# Side-chain swaps in a nanobody against succinate dehydrogenase assembly factor 2

The target was succinate dehydrogenase assembly factor 2 from Rudaea sp., possibly a single domain of that protein. The site considered here was a mainly helical surface bearing both charged and hydrophobic side chains.

Target sequence: MRELDQLLGWWLDARYERAGTEAKAAFAELLEQPDPELWHWLQGHGAPSDVRWRAVIDEIRTRDHV

Starting nanobody sequence: QVQLVESGGGLVQAGGSLRLSCAASRRISSFFAVAWFRQAPGKEREFVAKIDIILDTTTYGDSVKGRFTISRDKGKNTVYLQMDSLKPEDTAVYYCAAGSTRSRGFYTEDYDYWGQGTQVTVSS

Predicted starting complex, target first:
């Protein structure tokens, strides 16, 4: 799904290298999640139960304000 | 402006080894995957190996599995292809490719950026 690639690609390009070990692990785990779940969360329709995943999702959703 | 530059190609006898390098002008972590493809004269580009940068997993084409190893240097913008037990059938131009999508990475269209290629020739 190209839209997901662009959203996740933003975090990869803008955040990954400077992210701490916890955030890097969370991002890697998110990459293994099904596209429908990622899309659901990134559209603001629910949230992952994992607080580390939620933090990454929230950064992506607010990228225009950073 | 992503640039990929392959090096390490050359002439080697069958059974020998070569190590190819792919230097990227951007951090390797800017890509979801980096791969090696090869093209023998008169044939289409063939998938050789890929590394998923974030997941740190490797995948190999059937014809090279067990003989070739893809790796990267964490902290450098370089991906390597160690080629052991080389055969004349491995003779080809080897290309480095990088993708900014989460594609599976077996096809040339899965990659956005390509190097110029490095010639590997394996003599009997």
């Amino acid at each position: 799904m190209r839209e997901l690639d662009q959203l996740l690609g933003w975090w990869l390009d803008a955040r990954y290298e400077r992210a701490g070990t916890e955030a890097k692990a969370a991002f890697a785990e998110l990459l293994e999640q099904p596209d429908p779940e990622l899309w659901h969360w990134l559209q603001g329709h629910g949230a992952p139960s994992d607080v580390r995943w939620r933090a990454v999702i929230d950064e992506i959703r607010t990228r225009d304000h950073v | 402006q992503v640039q990929l530059v392959e090096s390490g190609g050359g002439l080697v006898q069958a059974g020998g080894s070569l190590r190819l390098s792919c230097a990227a002008s951007r951090r390797i972590s800017s890509f979801f995957a980096v791969a090696w493809f090869r093209q023998a004269p008169g044939k289409e580009r063939e998938f050789v190996a890929k590394i998923d940068i974030i997941l740190d997993t490797t995948t190999y084409g059937d014809s090279v599995k067990g003989r070739f190893t893809i790796s990267r240097d964490k902290g450098k913008n370089t991906v390597y292809l160690q080629m052991d037990s080389l055969k004349p059938e491995d003779t080809a131009v080897y290309y480095c490719a990088a993708g900014s999508t989460r594609s599976r990475g077996f096809y040339t269209e899965d990659y956005d950026y390509w190097g110029q290629g490095t010639q590997v020739t394996v003599s009997s």

All structures and binding outcomes below came from computation rather than experiment. Residues were numbered sequentially along each chain, without an antibody numbering scheme. Each design was built on, and compared with, the best one so far, called the template. The first template was the starting nanobody, which could not be placed reliably on the target.

## 1. D52S/R104S

In silico, the affinity of D52S/R104S declined relative to the template. Serine replaced a charged residue in each of the binder's CDR2 and CDR3 loops. Neither design had a reliable pose, so contacts could not explain the decline.

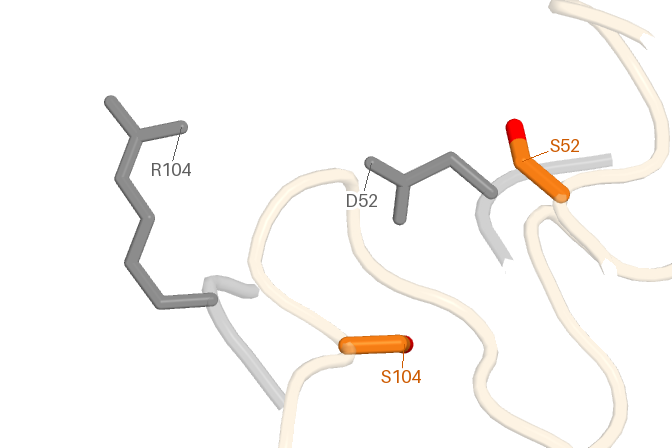
D52S/R104S is shown with old side chains in gray and new ones in orange, while target residues, blue in other close-ups, are too distant to appear. Here and below, any dashes link polar atoms that lie close in one sampled model; only those that persist from model to model count as bonds in the text.

## 2. S30I/F32L

Predicted binding under S30I/F32L was impaired. The binder's CDR1 lost a hydroxyl and an aromatic ring in exchange for aliphatic groups. Its placement stayed uncertain, and either swap could have been responsible.

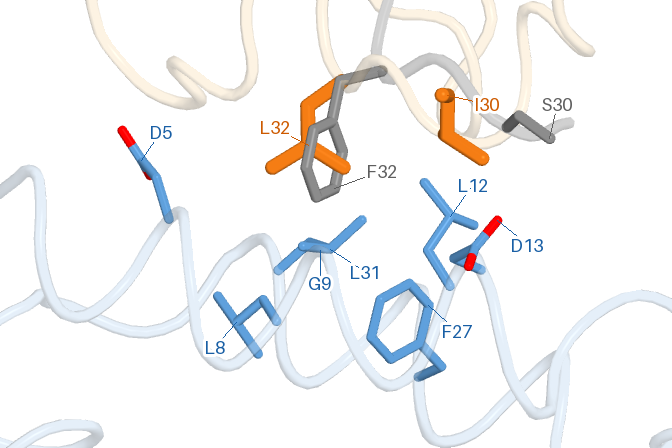
S30I/F32L is shown with target residues including Leu8, Leu12, Asp13 and Leu31.

## 3. I54V/R102L

Set against the template, I54V/R102L was inferior in modelled binding. The swaps trimmed a CDR2 side chain and removed a positive charge from CDR3, without yielding a pose that could be interpreted.

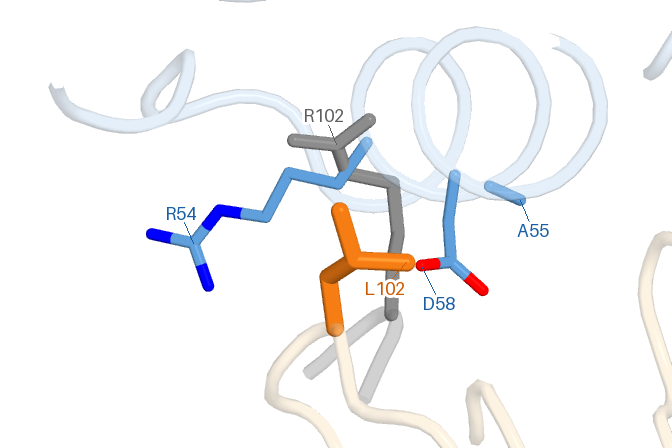
R102L is shown near target Arg54, Ala55 and Asp58, with the old binder superposed on the new pose.

## 4. I54F

Given I54F, the nanobody was expected to bind worse than the template. This isolated swap suggested that a bulky ring suited binder position 54 less well than a branched aliphatic chain, although no dependable contacts showed why.

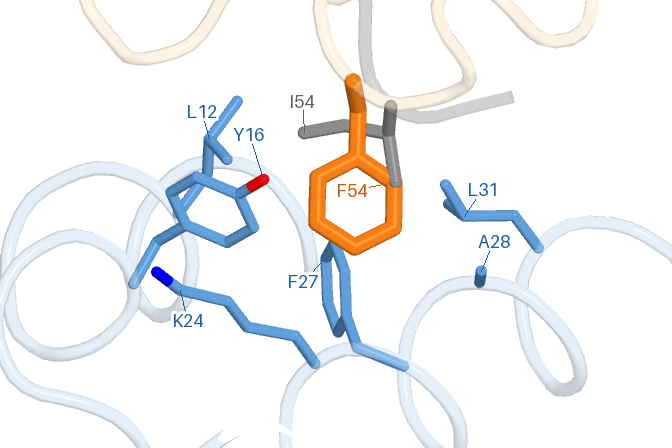
I54F is shown with target residues including Tyr16, Phe27, Ala28 and Leu31.

## 5. F32L/R102Y

The computed affinity of F32L/R102Y fell below that of the template. CDR1 lost a ring, while CDR3 gained one at the cost of a positive charge. The binding mode remained unresolved, and the starting sequence was retained.

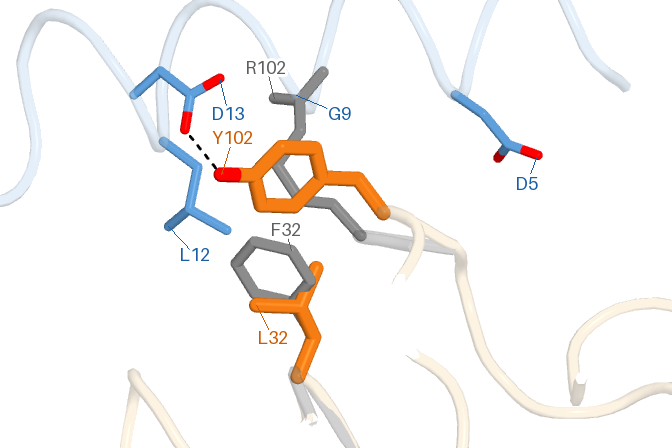
F32L/R102Y is shown near target Asp5, Gly9, Leu12 and Asp13, with the old binder overlaid on the new pose.

## 6. I54V/L55R

Under I54V/L55R, predicted binding improved, and this design became the template. A credible pose emerged in which binder Val54 rested against target Tyr16, Phe27, Ala28 and Leu31 and made a backbone hydrogen bond to Tyr16. Binder Arg55 formed a salt bridge with target Glu32.

A compact hydrophobic residue plausibly fitted this nonpolar patch, while arginine complemented its acidic edge. Neither swap could be credited alone, and I54V had also been part of the unsuccessful design 3.

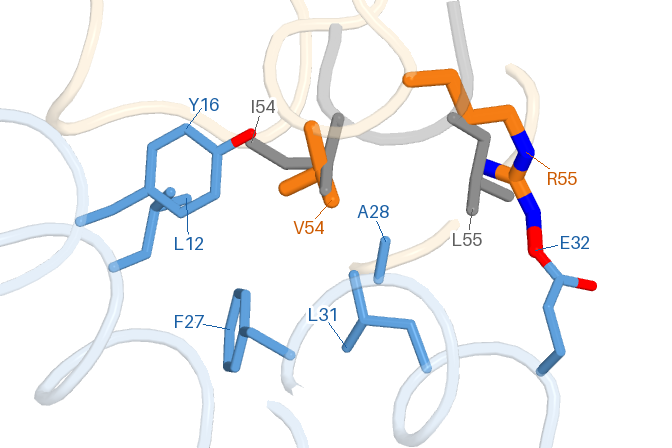
I54V/L55R is shown with target Leu12, Tyr16, Phe27, Ala28, Leu31 and Glu32.

## 7. S29D/R102W

Compared with the template, S29D/R102W was far inferior in predicted binding, and its pose was uncertain. Binder Ser29 had hydrogen-bonded to target Glu17. Binder Arg102 had formed salt bridges with target Asp5 and Asp35, made a backbone hydrogen bond to Asp5, and lain against Leu8 and Leu31. Tryptophan could not supply those salt bridges, and the new aspartate may have been repelled by target Glu17.

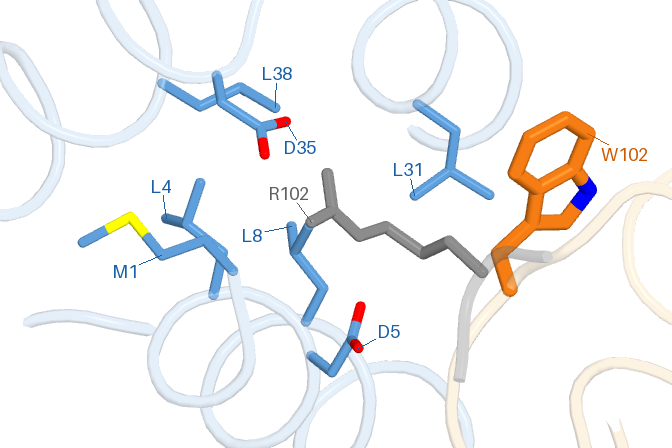
R102W is superposed on the earlier pose, among target residues including Asp5, Leu8, Leu31 and Asp35.

## 8. A33K

With A33K, the nanobody was predicted to bind better, and the swap was carried forward. Neither alanine nor lysine at this CDR1 position touched the target consistently, so contacts did not explain the gain. Added positive charge may have suited the acidic site from a distance.

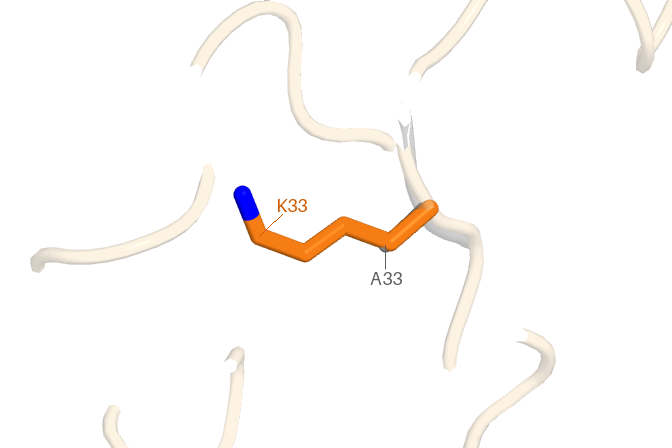
A33K is shown with no target residue near enough to draw.

## 9. R27K/S30R

In silico, the affinity of R27K/S30R dropped sharply. Binder Arg27 had hydrogen-bonded to the backbone of target Asp13 and had both packed against and formed a salt bridge with Glu17. Lysine kept only the salt bridge. At binder position 30, arginine replaced serine's hydrogen bond to target Asp13 with a salt bridge, while binder Val54 exchanged its contact with target Tyr16 for Leu12. The extra charge pairing apparently did not compensate for the lost hydrogen bonds and altered packing.

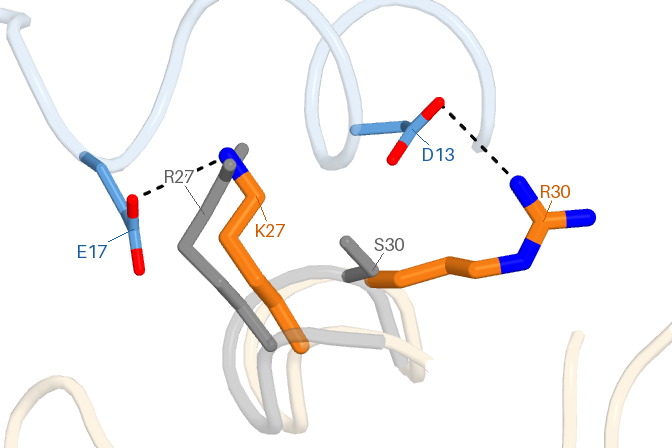
R27K/S30R is shown with target Asp13 and Glu17.

## 10. V54G/R102K

Modelled binding under V54G/R102K was severely impaired, and no reliable pose remained. Glycine removed the side chain that had covered the patch around target Phe27. Lysine preserved the charge at binder position 102, but may have been unable to span target Asp5 and Asp35 as arginine's broad guanidinium group had.

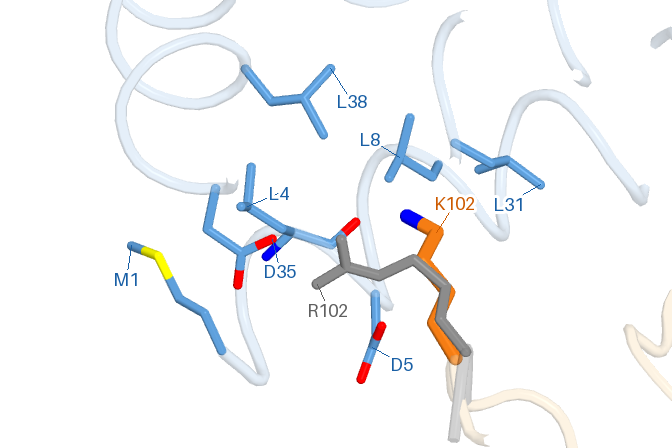
R102K is overlaid on the earlier pose, with target residues including Asp5, Leu8 and Asp35.

## 11. G99S

Against the template, G99S showed inferior computed binding. Neither residue at this CDR3 position made lasting contact with the target, but binder Thr101 lost its packing against target Asp5. Adding a side chain may have changed the shape of the loop.

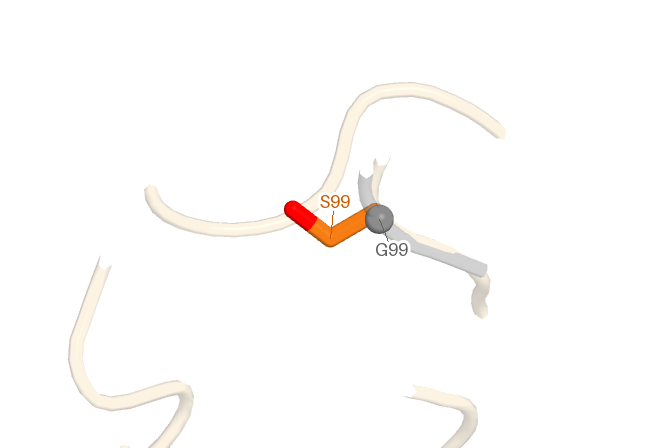
G99S is shown with no target residue within drawing range.

## 12. R27K/S100W

Given R27K/S100W, the nanobody was expected to bind far worse. Binder Lys27 kept the salt bridge to target Glu17, but lost arginine's packing there and its hydrogen bond to the Asp13 backbone. It also lay near the positive charge of target Arg18, which may have repelled it. Binder Trp100, like the serine before it, only grazed target Asp5, and binder Val54 lost contact with target Tyr16.

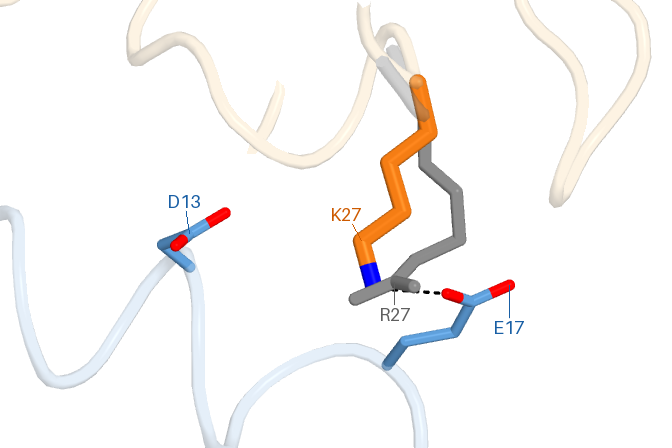
R27K is shown beside target Asp13 and Glu17.

## 13. S29H/F32T

The predicted affinity of S29H/F32T declined steeply, and the binder could no longer be placed with confidence. Binder Phe32 had packed against target Leu8, Gly9, Leu12 and Leu31, where the absence of a side chain at Gly9 probably left room for a ring. Small, polar threonine would cover that surface poorly. Histidine may also have disrupted the hydrogen bond from binder position 29 to target Glu17.

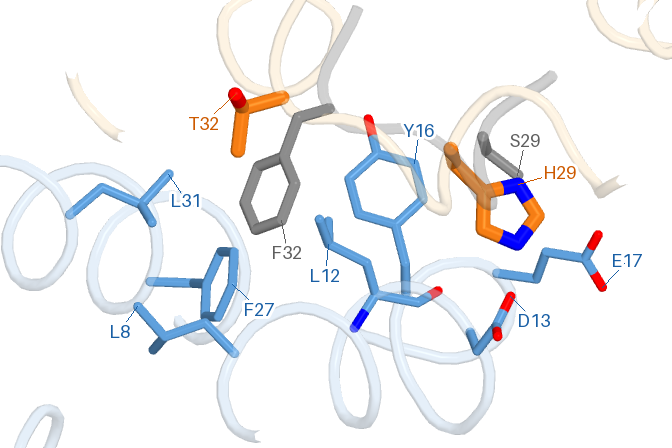
S29H/F32T is shown with target residues including Leu8, Leu12, Glu17 and Leu31.

## 14. V54I/R102L

Under V54I/R102L, computed binding was greatly impaired and the pose became unreliable. Leucine could not reproduce the salt bridges from binder Arg102 to target Asp5 and Asp35, and isoleucine may have crowded the patch that valine had occupied. The two effects could not be separated.

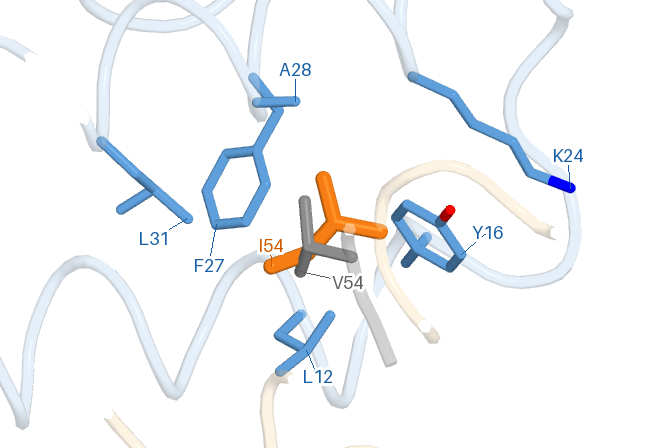
V54I is shown with target residues including Tyr16, Phe27, Ala28 and Leu31.

## 15. R27K/R102T

Set beside the template, R27K/R102T was far inferior in modelled binding and lacked a trustworthy pose. Binder Arg27 had engaged target Asp13 and Glu17, and binder Arg102 had engaged target Asp5 and Asp35. Replacing both probably loosened the hold on both acidic regions.

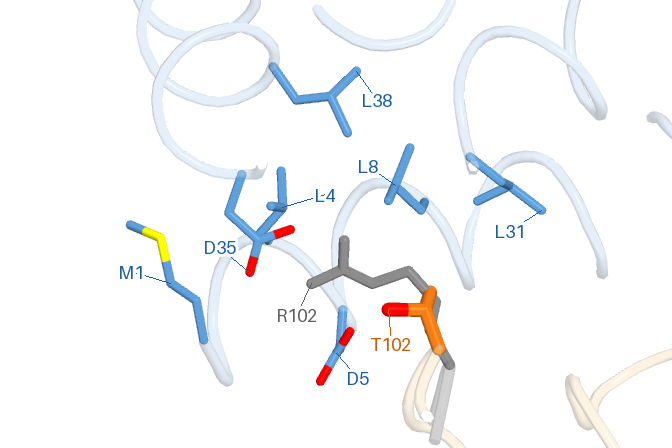
R102T is shown among target residues including Asp5, Leu8, Leu31 and Asp35.

## 16. S29R/T101M

With S29R/T101M, the nanobody was predicted to bind much worse, and its placement was unresolved. Binder Ser29 had hydrogen-bonded to target Glu17, and binder Thr101 had rested against target Asp5. The longer replacements may not have fitted, even though arginine's charge complemented the site.

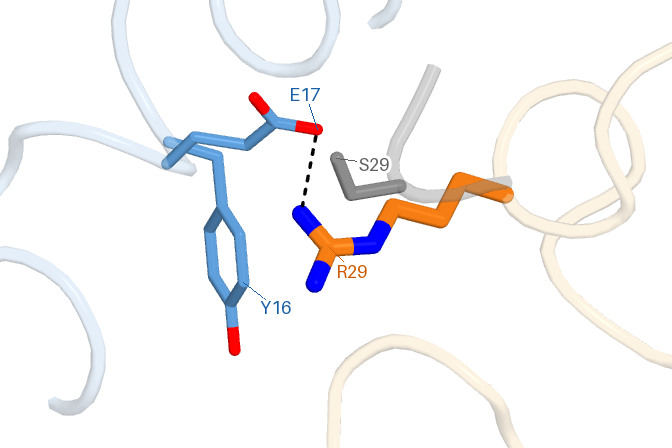
S29R is shown with target Tyr16 and Glu17.

## 17. S100L/F106Y

In silico, the affinity of S100L/F106Y improved over the template, and both swaps were kept. Binder Leu100 merely brushed target Asp5, as serine had, and neither aromatic residue at binder position 106 made persistent target contact. Binder Arg102 even lost its packing against target Leu31. The contacts left the gain unexplained, though an effect on CDR3 conformation was possible.

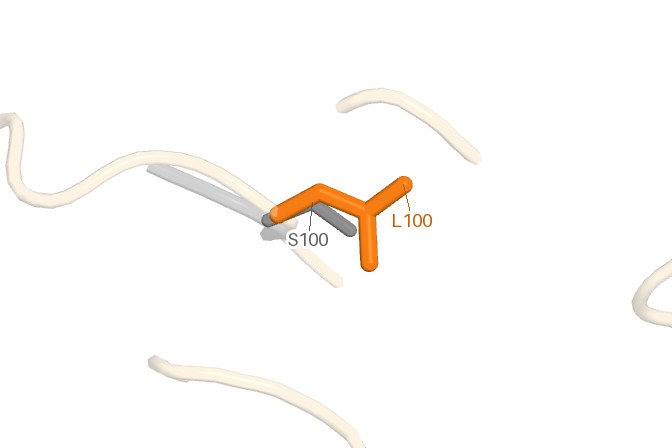
S100L is shown with no target residue close enough to appear.

## 18. R55G/T101S

Predicted binding under R55G/T101S improved, and both swaps were retained. Binder position 55 gave up its salt bridge with target Glu32 and gained a backbone hydrogen bond to target Tyr16. Binder Ser101 made only marginal contact with target Asp5, where threonine had packed. Glycine's flexibility may have let the CDR2 backbone settle against the target, although its contribution was not isolated.

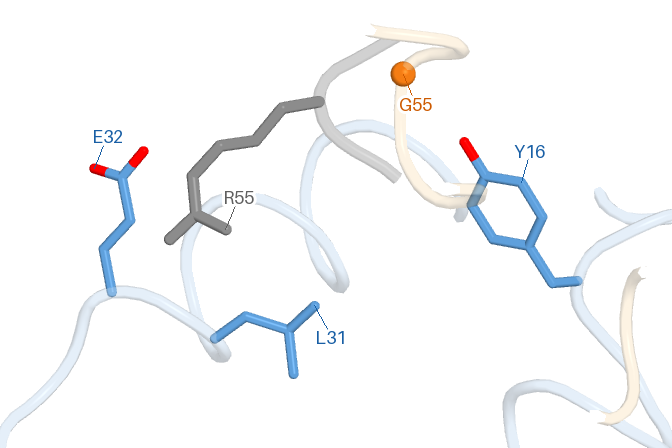
R55G is shown with target Tyr16, Leu31 and Glu32.

## The resulting nanobody and the preferences of the site

Design 18 was the best overall, with a confidently modelled interface and far better predicted binding than the start. It differed from the starting sequence by A33K/I54V/L55G/S100L/T101S/F106Y.

Final nanobody sequence: QVQLVESGGGLVQAGGSLRLSCAASRRISSFFKVAWFRQAPGKEREFVAKIDIVGDTTTYGDSVKGRFTISRDKGKNTVYLQMDSLKPEDTAVYYCAAGLSRSRGYYTEDYDYWGQGTQVTVSS

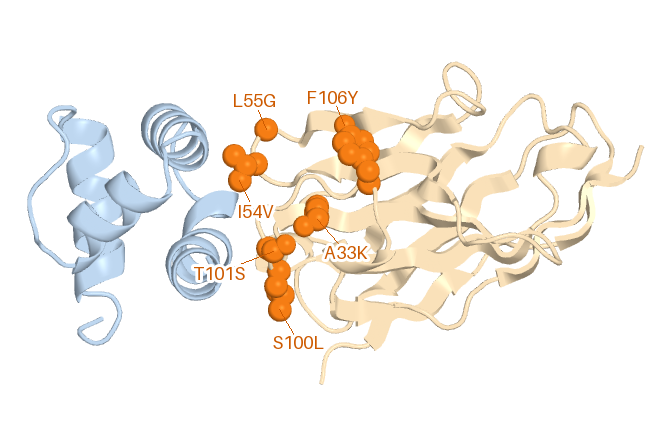
The final complex is shown with the target in pale blue, the binder in pale orange and the side chains that differ from the start as orange spheres.

The predictions favored a binder that covered the site's nonpolar surface and paired with the acids around it. An aromatic residue, binder Phe32, lay over target Leu8, Gly9, Leu12 and Leu31. The compact binder Val54 met target Tyr16, Phe27, Ala28 and Leu31, and the flexible Gly55 next to it made a backbone hydrogen bond to target Tyr16.

At the acids, the predictions favored arginine at binder positions 27 and 102 and a small hydroxyl residue at position 30. In the final model, Arg27 formed its salt bridge with target Asp13 and hydrogen-bonded to that residue's backbone, while binder Ser30 also hydrogen-bonded to Asp13. Binder Arg102 bridged target Asp5 and Asp35 and packed against Leu8. The salt bridge to target Glu32 was dispensable, and binder framework Lys74 remained near target Lys24, a possible repulsion that went untested.

Binder Lys33 and the Leu100/Tyr106 pair were also favored despite little direct contact. The predictions argued against phenylalanine at binder position 54 and serine at 99, each tested alone. On the less certain evidence of paired swaps, they also argued against enlarging binder Ser29 or Ser30, removing the ring of Phe32, or replacing Arg27 or Arg102, even with lysine.